Side-chain edits in a minibinder against a DUF7768 domain-containing protein

The target is a DUF7768 domain-containing protein.

Target sequence: MTKKISKFNAEGYHDPTPHEALTNISKEEKKSKFRPLVYIASPFSGDMKRNAERARGYCRLAVSKGYIPLAPHLHYPQFMDDEDKEERELGLFFGLVLLGKCNEMWVFNKISAGVAKEIAKAKKRGMPIKYFNDRCEEVDGL

Starting binder: MSEELRKFLDLLEKAAEEVKDNPGFTKGPDIEVKIDAGESDVSFIKKLKEIKKEGGSMNALLKVIREYKELKQ

Folding the sequences together gives this model.
């Protein structure tokens, strides 16, 4: 049995899986090796160091369940100033664009105004949305 | 360009291509912004911010992203 190496990548670890699937594998093989992409929505502002650490944990949970996690707000602090309101607005816009690549959305802990916009977009697309409490247990809503 | 920014721009470009025909993402003027030969990551991000602030289209953002990626490849 082939063990899947923990992939990606919200934390800066390179994950080539999407590119390799497009270039090296036949269409049928790509389908059989499909790993769904999940949008990780969690608290962003406030204690950003703690929120980033928590988001890394949520990404590890997604990997453990066979998903490729996408947590764009983990990327932004590496090259943008989160205390700059306009850069935060840019990051929120990019998140809405990136949501379009995802198969599911997972919402953790609290629904901020930005996350609420992402949820509304996901609902319009008919995307499965899962909600998790602060213990990473799936719940019916937050 | 930092490796983290490069990975992010790769993902963003692919996502934007899939939504470029969606009116909710493509509205706005096609603002022309040039990437300078010595452009830094910081300066590049500021240009994206200004395009978005001015209501620029996804096509305007994609053009600048692609130009920066080509410059820094």

All structures here are computed, so every effect on binding is a prediction rather than a measurement.

1. With the starting binder as the reference, the first mutant changes leucine 5 to valine, alanine 16 to serine and isoleucine 45 to arginine. Computed binding goes down, and no reliable pose emerges. In the reference, Leu5 in helix 1 and Ile45 in helix 2 both rest on target Phe79, and Ile45 also meets target Met80. Shortening one and charging the other probably spoils this hydrophobic patch, though no edit is tested alone.

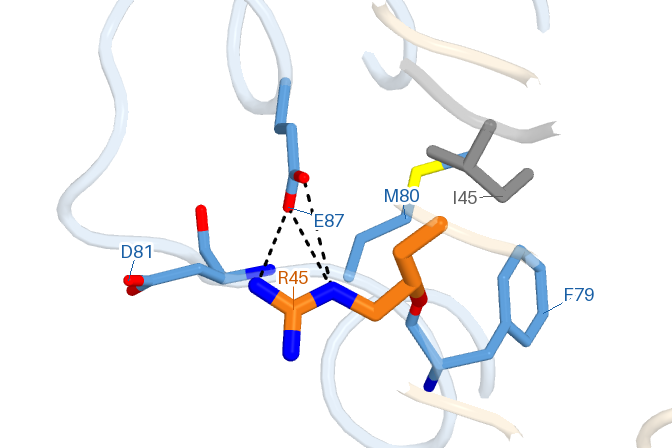
Isoleucine 45 to arginine beside target Phe79, Met80 and Glu87, with the old side chain gray, the new one orange and target residues blue. These views use one predicted model apiece and draw its polar contacts as dashes; only those that persist from model to model count as bonds in the text.

2. Changing leucine 5 to phenylalanine, aspartate 10 to glutamate and alanine 16 to leucine, all in helix 1, leaves computed binding about level. Phe5 still lies against target Phe79, position 10 stays out of steady contact, and Leu16 packs against target Val97, which alanine only grazes. The added bulk brings no net benefit, and the reference stands.

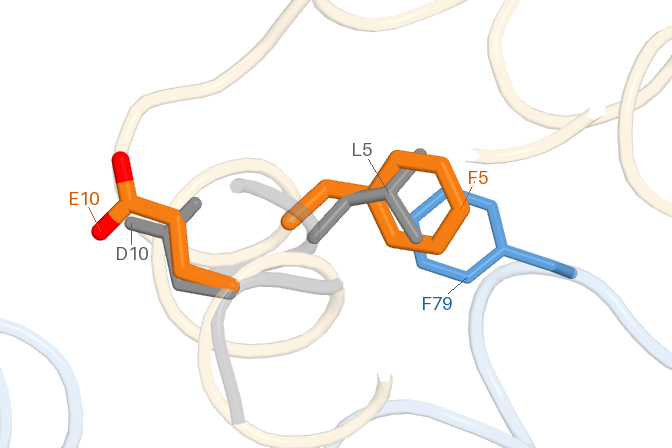
Leucine 5 to phenylalanine and aspartate 10 to glutamate with target Phe79, the old binder overlaid on the new pose.

3. Together, alanine 15 to phenylalanine, lysine 52 to leucine and lysine 53 to leucine are predicted to destabilize the complex, leaving its arrangement uncertain. Ala15 in helix 1 nestles against target Val97, Leu98 and Lys101, where a ring may not fit. In helix 2, leucine cannot reproduce the salt bridge from Lys53 to target Glu86.

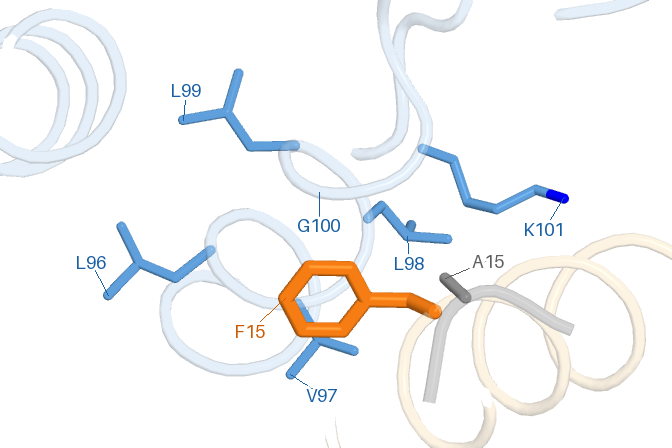
Alanine 15 to phenylalanine, overlaid on the reference pose near target Val97, Leu98 and Lys101.

4. With the single edit leucine 12 to alanine, the modelled interface deteriorates, and the binder cannot be placed with confidence. Leu12 reaches from helix 1 to Phe94, Val97 and Leu98 on a target helix. A methyl group is probably too small to cover this nonpolar surface.

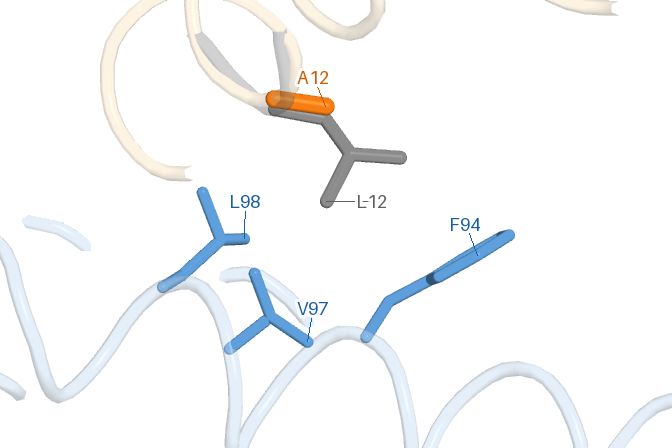
Leucine 12 to alanine, overlaid on the reference pose with target Phe94, Val97 and Leu98.

5. This mutant combines lysine 7 to arginine, leucine 12 to arginine and phenylalanine 25 to leucine. Computed binding drops, with no dependable pose. A charge at hydrophobic position 12 is a likely cause, although the binder's loop also loses the Phe25 ring that covers target Leu96 and Val97. Lys7 has no steady contact to lose.

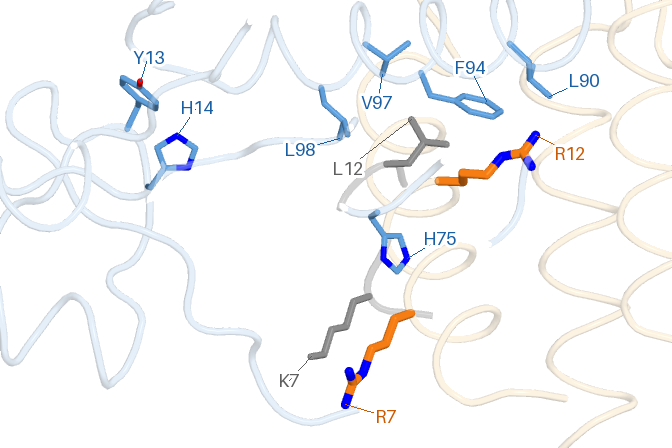
Leucine 12 to arginine and lysine 7 to arginine, with target residues including His75, Phe94, Val97 and Leu98.

6. Changing valine 42 to lysine is predicted to stabilize the complex, and this mutant becomes the reference. Neither side chain at this helix 2 position makes a lasting contact with the target. Binder Leu11 newly meets target Leu70, but the contacts offer no direct explanation for the effect of lysine.

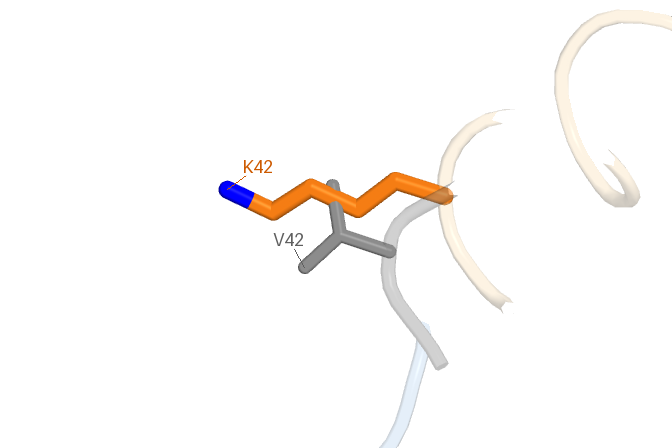
Valine 42 to lysine, with no target residue near enough to draw.

7. Computed binding is essentially unchanged by glutamate 4 to aspartate, which is not kept. Glu4 in helix 1 leans on target Gln78, whereas the shorter aspartate finds no regular partner. That contact may be worth little, or new packing elsewhere may offset its loss.

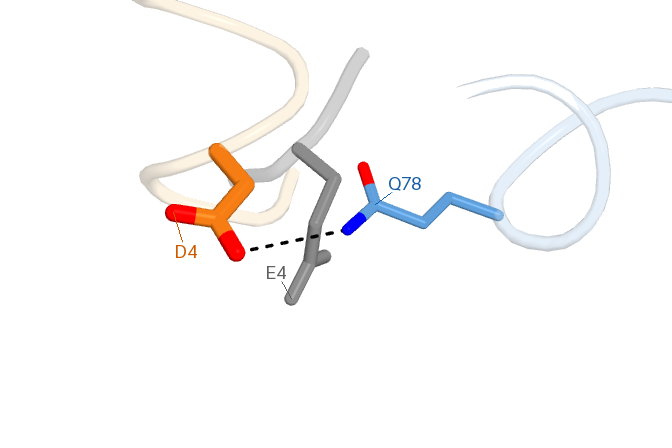
Glutamate 4 to aspartate beside target Gln78.

8. The edit leucine 12 to isoleucine makes the modelled interface deteriorate. Ile12 retains target Phe94 and Leu98 but loses Val97, and a new contact between binder Ile65 and target Phe94 does not compensate. Since the two side chains are isomers, shape appears to matter here as well as hydrophobicity.

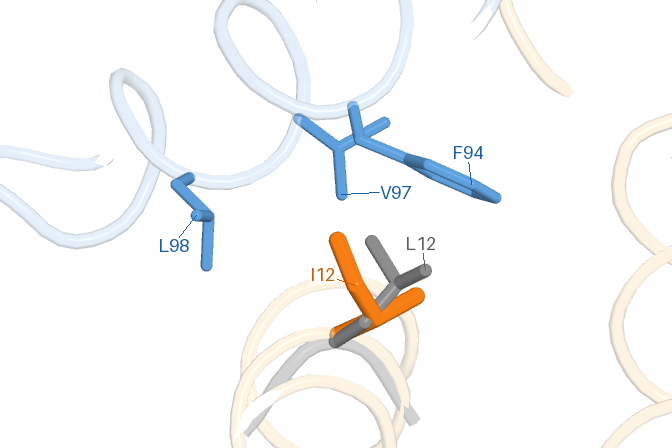
Leucine 12 to isoleucine with target Phe94, Val97 and Leu98.

9. With leucine 12 to phenylalanine, asparagine 22 to aspartate and leucine 61 to valine, computed binding goes up, and all three edits enter the reference. Phe12 keeps target Phe94 and Val97 and trades Leu98 for Phe93, giving its ring aromatic neighbours. In the loop, Asp22 forms a salt bridge with target Lys121, where asparagine has no steady partner. Val61 in helix 3 preserves the contact with target Phe93. Both aromatic packing and charge pairing plausibly contribute.

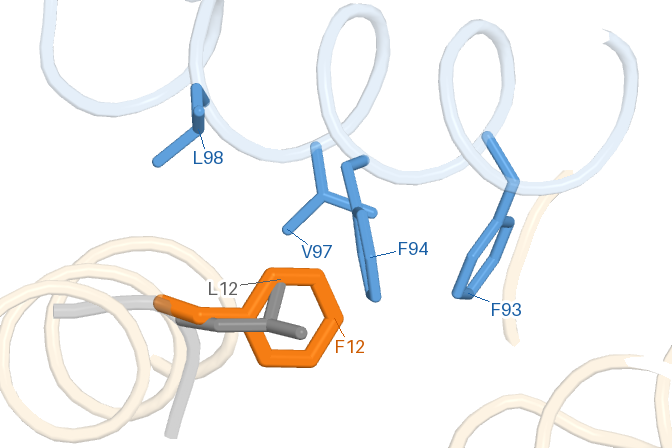
Leucine 12 to phenylalanine with target Phe93, Phe94, Val97 and Leu98.

10. The next mutant carries leucine 11 to glutamine, aspartate 22 to leucine and methionine 58 to arginine. The modelled interface deteriorates sharply. Gln11 only brushes target Leu70 and Leu98, against which leucine packs, and Leu22 forfeits the salt bridge. Arg58 in helix 3 still meets target Phe93 and Val97 but approaches Lys121. That target lysine thus loses an acidic partner and gains a positive neighbour, which probably explains part of the decline.

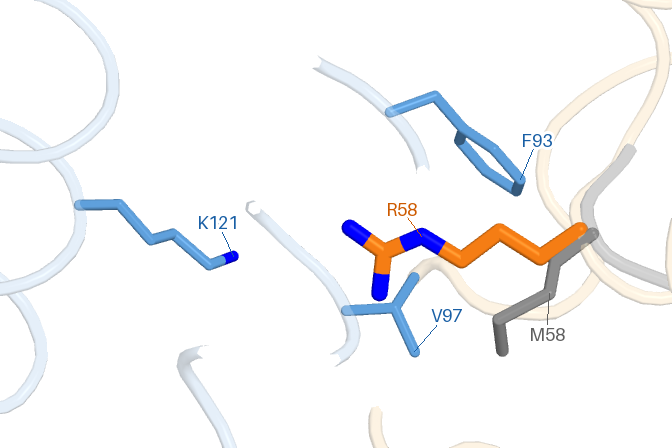
Methionine 58 to arginine with target Phe93, Val97 and Lys121.

11. Editing leucine 5 to tyrosine is predicted to destabilize the complex. Tyr5 still touches target Phe79, but distant contacts shift, and the bridge from binder Asp22 to target Lys121 disappears. Phenylalanine is tolerated alongside other edits in mutant 2, so the hydroxyl or a shift in the binder's seating may matter more than the ring.

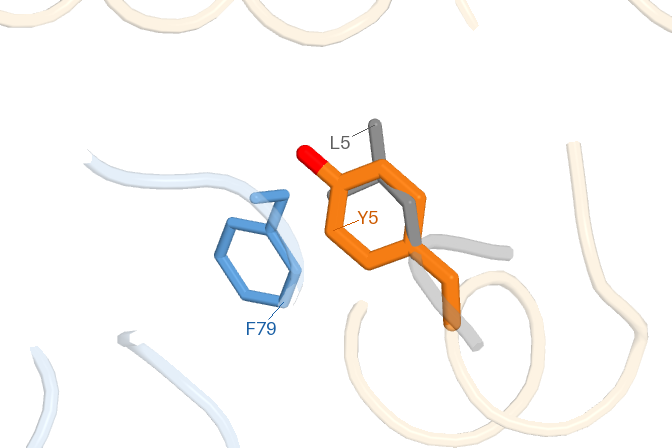
Leucine 5 to tyrosine beside target Phe79.

12. On changing methionine 58 to leucine, the modelled interface improves, giving a new reference. Leu58 holds target Phe93 but no longer reaches Val97, and binder Glu18 loses its salt bridge to target Lys101. These losses do not explain the gain, though the less flexible leucine may cost less to fix in place.

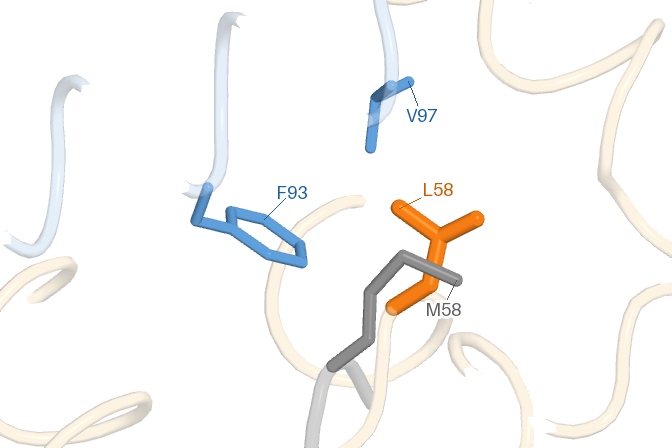
Methionine 58 to leucine with target Phe93 and Val97.

13. The charge reversal aspartate 22 to lysine sends computed binding down. The salt bridge to target Lys121 vanishes, Lys22 finds no stable partner, and binder Phe12 and Phe25 both lose touch with target Phe93. This single edit supports the inference that the loop benefits from an acid facing the target's positive charge.

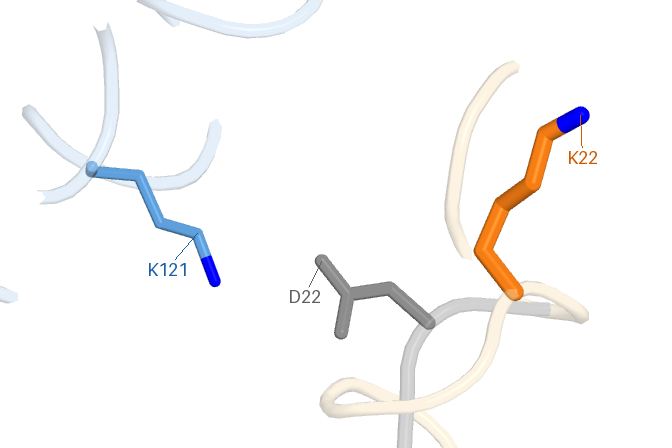
Aspartate 22 to lysine with target Lys121.

14. Combining alanine 16 to tyrosine, glutamate 18 to lysine and leucine 58 to phenylalanine is predicted to destabilize the complex severely. Both new rings pack against target Val97, yet binder Phe25 loses target Phe93. Lys18 in helix 1 gives up target Gly100 and remains against Lys101. Repulsion between the lysines and crowding by the rings are both possible causes.

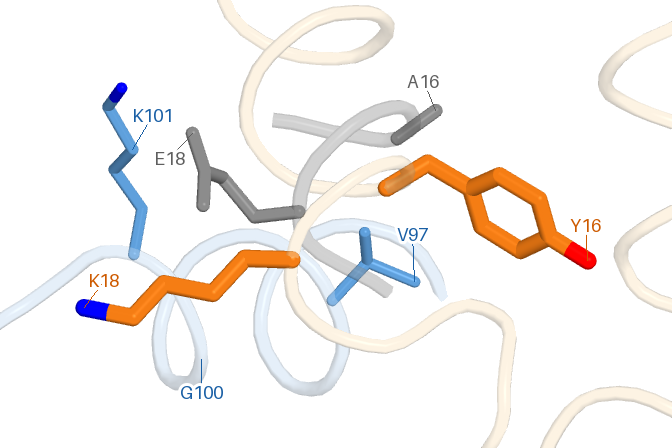
Glutamate 18 to lysine and alanine 16 to tyrosine with target Val97, Gly100 and Lys101.

15. This mutant changes glutamate 4 to histidine, aspartate 10 to asparagine and lysine 49 to glycine. Computed binding rises, and the mutant becomes the reference. Where glutamate meets only target Gln78, His4 also packs against target His75 and Phe79 and hydrogen-bonds to His75. Asn10 makes no steady contact, and Gly49 gives up a salt bridge to target Asp84 along with most of lysine's packing. The histidine contacts may outweigh that loss, but the edits are not separated.

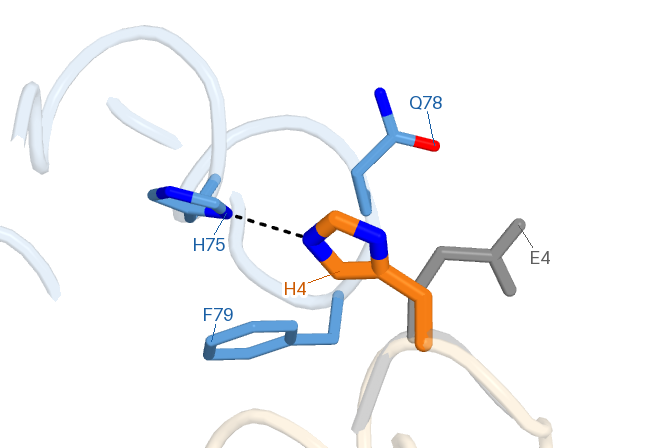
Glutamate 4 to histidine with target His75, Gln78 and Phe79.

16. After glutamate 18 to arginine, lysine 46 to leucine and leucine 48 to alanine, computed binding goes down steeply, and no trustworthy pose remains. In the reference, Glu18 adjoins target Lys101, while in helix 2 Lys46 bridges to target Asp84 and Glu87 and Leu48 rests on target Leu90. The mutant probably suffers from some mix of repulsion, lost charge pairs and thinner packing.

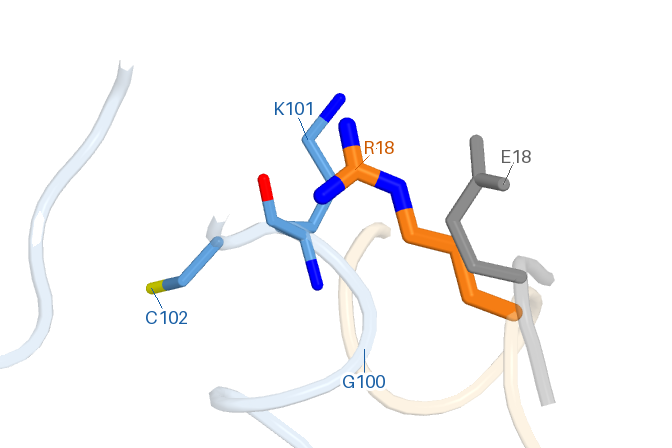
Glutamate 18 to arginine, overlaid on the reference pose near target Gly100, Lys101 and Cys102.

17. With phenylalanine 25 to isoleucine, computed binding holds roughly steady, and the reference is retained. Ile25 keeps target Leu96 and Lys121 but lets go of Phe93 and Val97. Binder Val19 now meets target Val97, perhaps making up the difference.

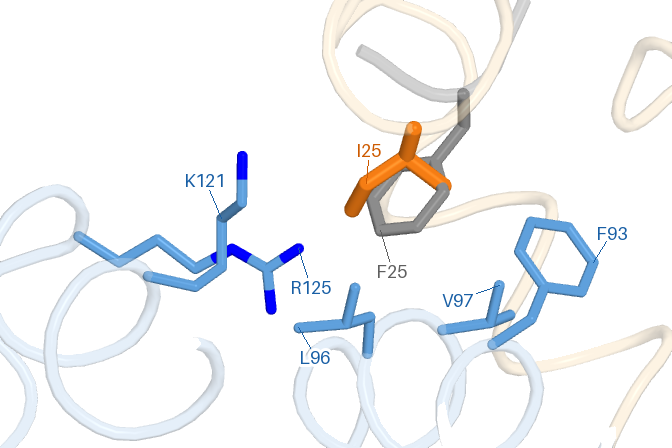
Phenylalanine 25 to isoleucine with target Phe93, Leu96, Val97 and Lys121.

The best design overall is mutant 15, which also inherits the edits of mutants 6, 9 and 12. Its interface is modelled with confidence, and its predicted binding is far better than that of the starting binder.

Final binder: MSEHLRKFLNLFEKAAEEVKDDPGFTKGPDIEVKIDAGESDKSFIKKLGEIKKEGGSLNAVLKVIREYKELKQ

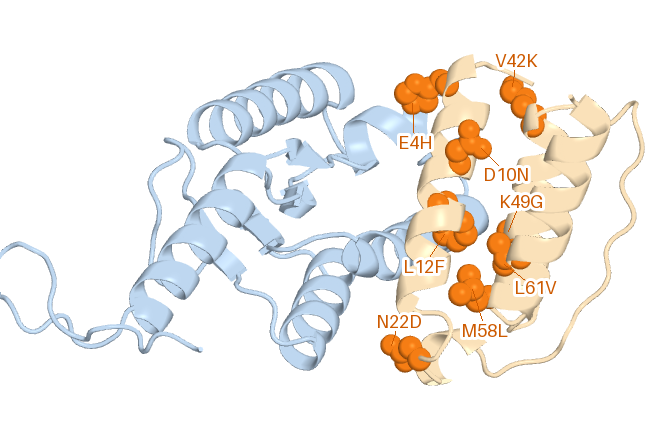
The final complex, with the target pale blue, the binder pale orange and side chains that differ from the start as orange spheres.

The predictions favor a hydrophobic binder face over target Phe93, Phe94, Val97 and Leu98. Binder Phe8, Leu11, Phe12 and the small Ala15 supply it, supported by Leu58, Val61 and either phenylalanine or isoleucine at 25. Position 12 appears to need phenylalanine or leucine, and leucine outperforms methionine at 58. Around target Phe79, the favored binder residues are Leu5, Ile45 and a hydrogen-bonding His4.

At the edges, the models favor complementary charge: binder Asp22 facing target Lys121 and Arg125, binder Glu18 beside target Lys101, and binder Lys46 and Lys53 facing the target's Asp84, Glu86 and Glu87. They also prefer lysine to valine at 42, for no evident reason. Single edits argue against alanine or isoleucine at 12, tyrosine at 5 and lysine at 22. Combined edits suggest, less certainly, avoiding bulk at 15, a polar residue at 11 and positive charge at 12, 18, 45 or 58.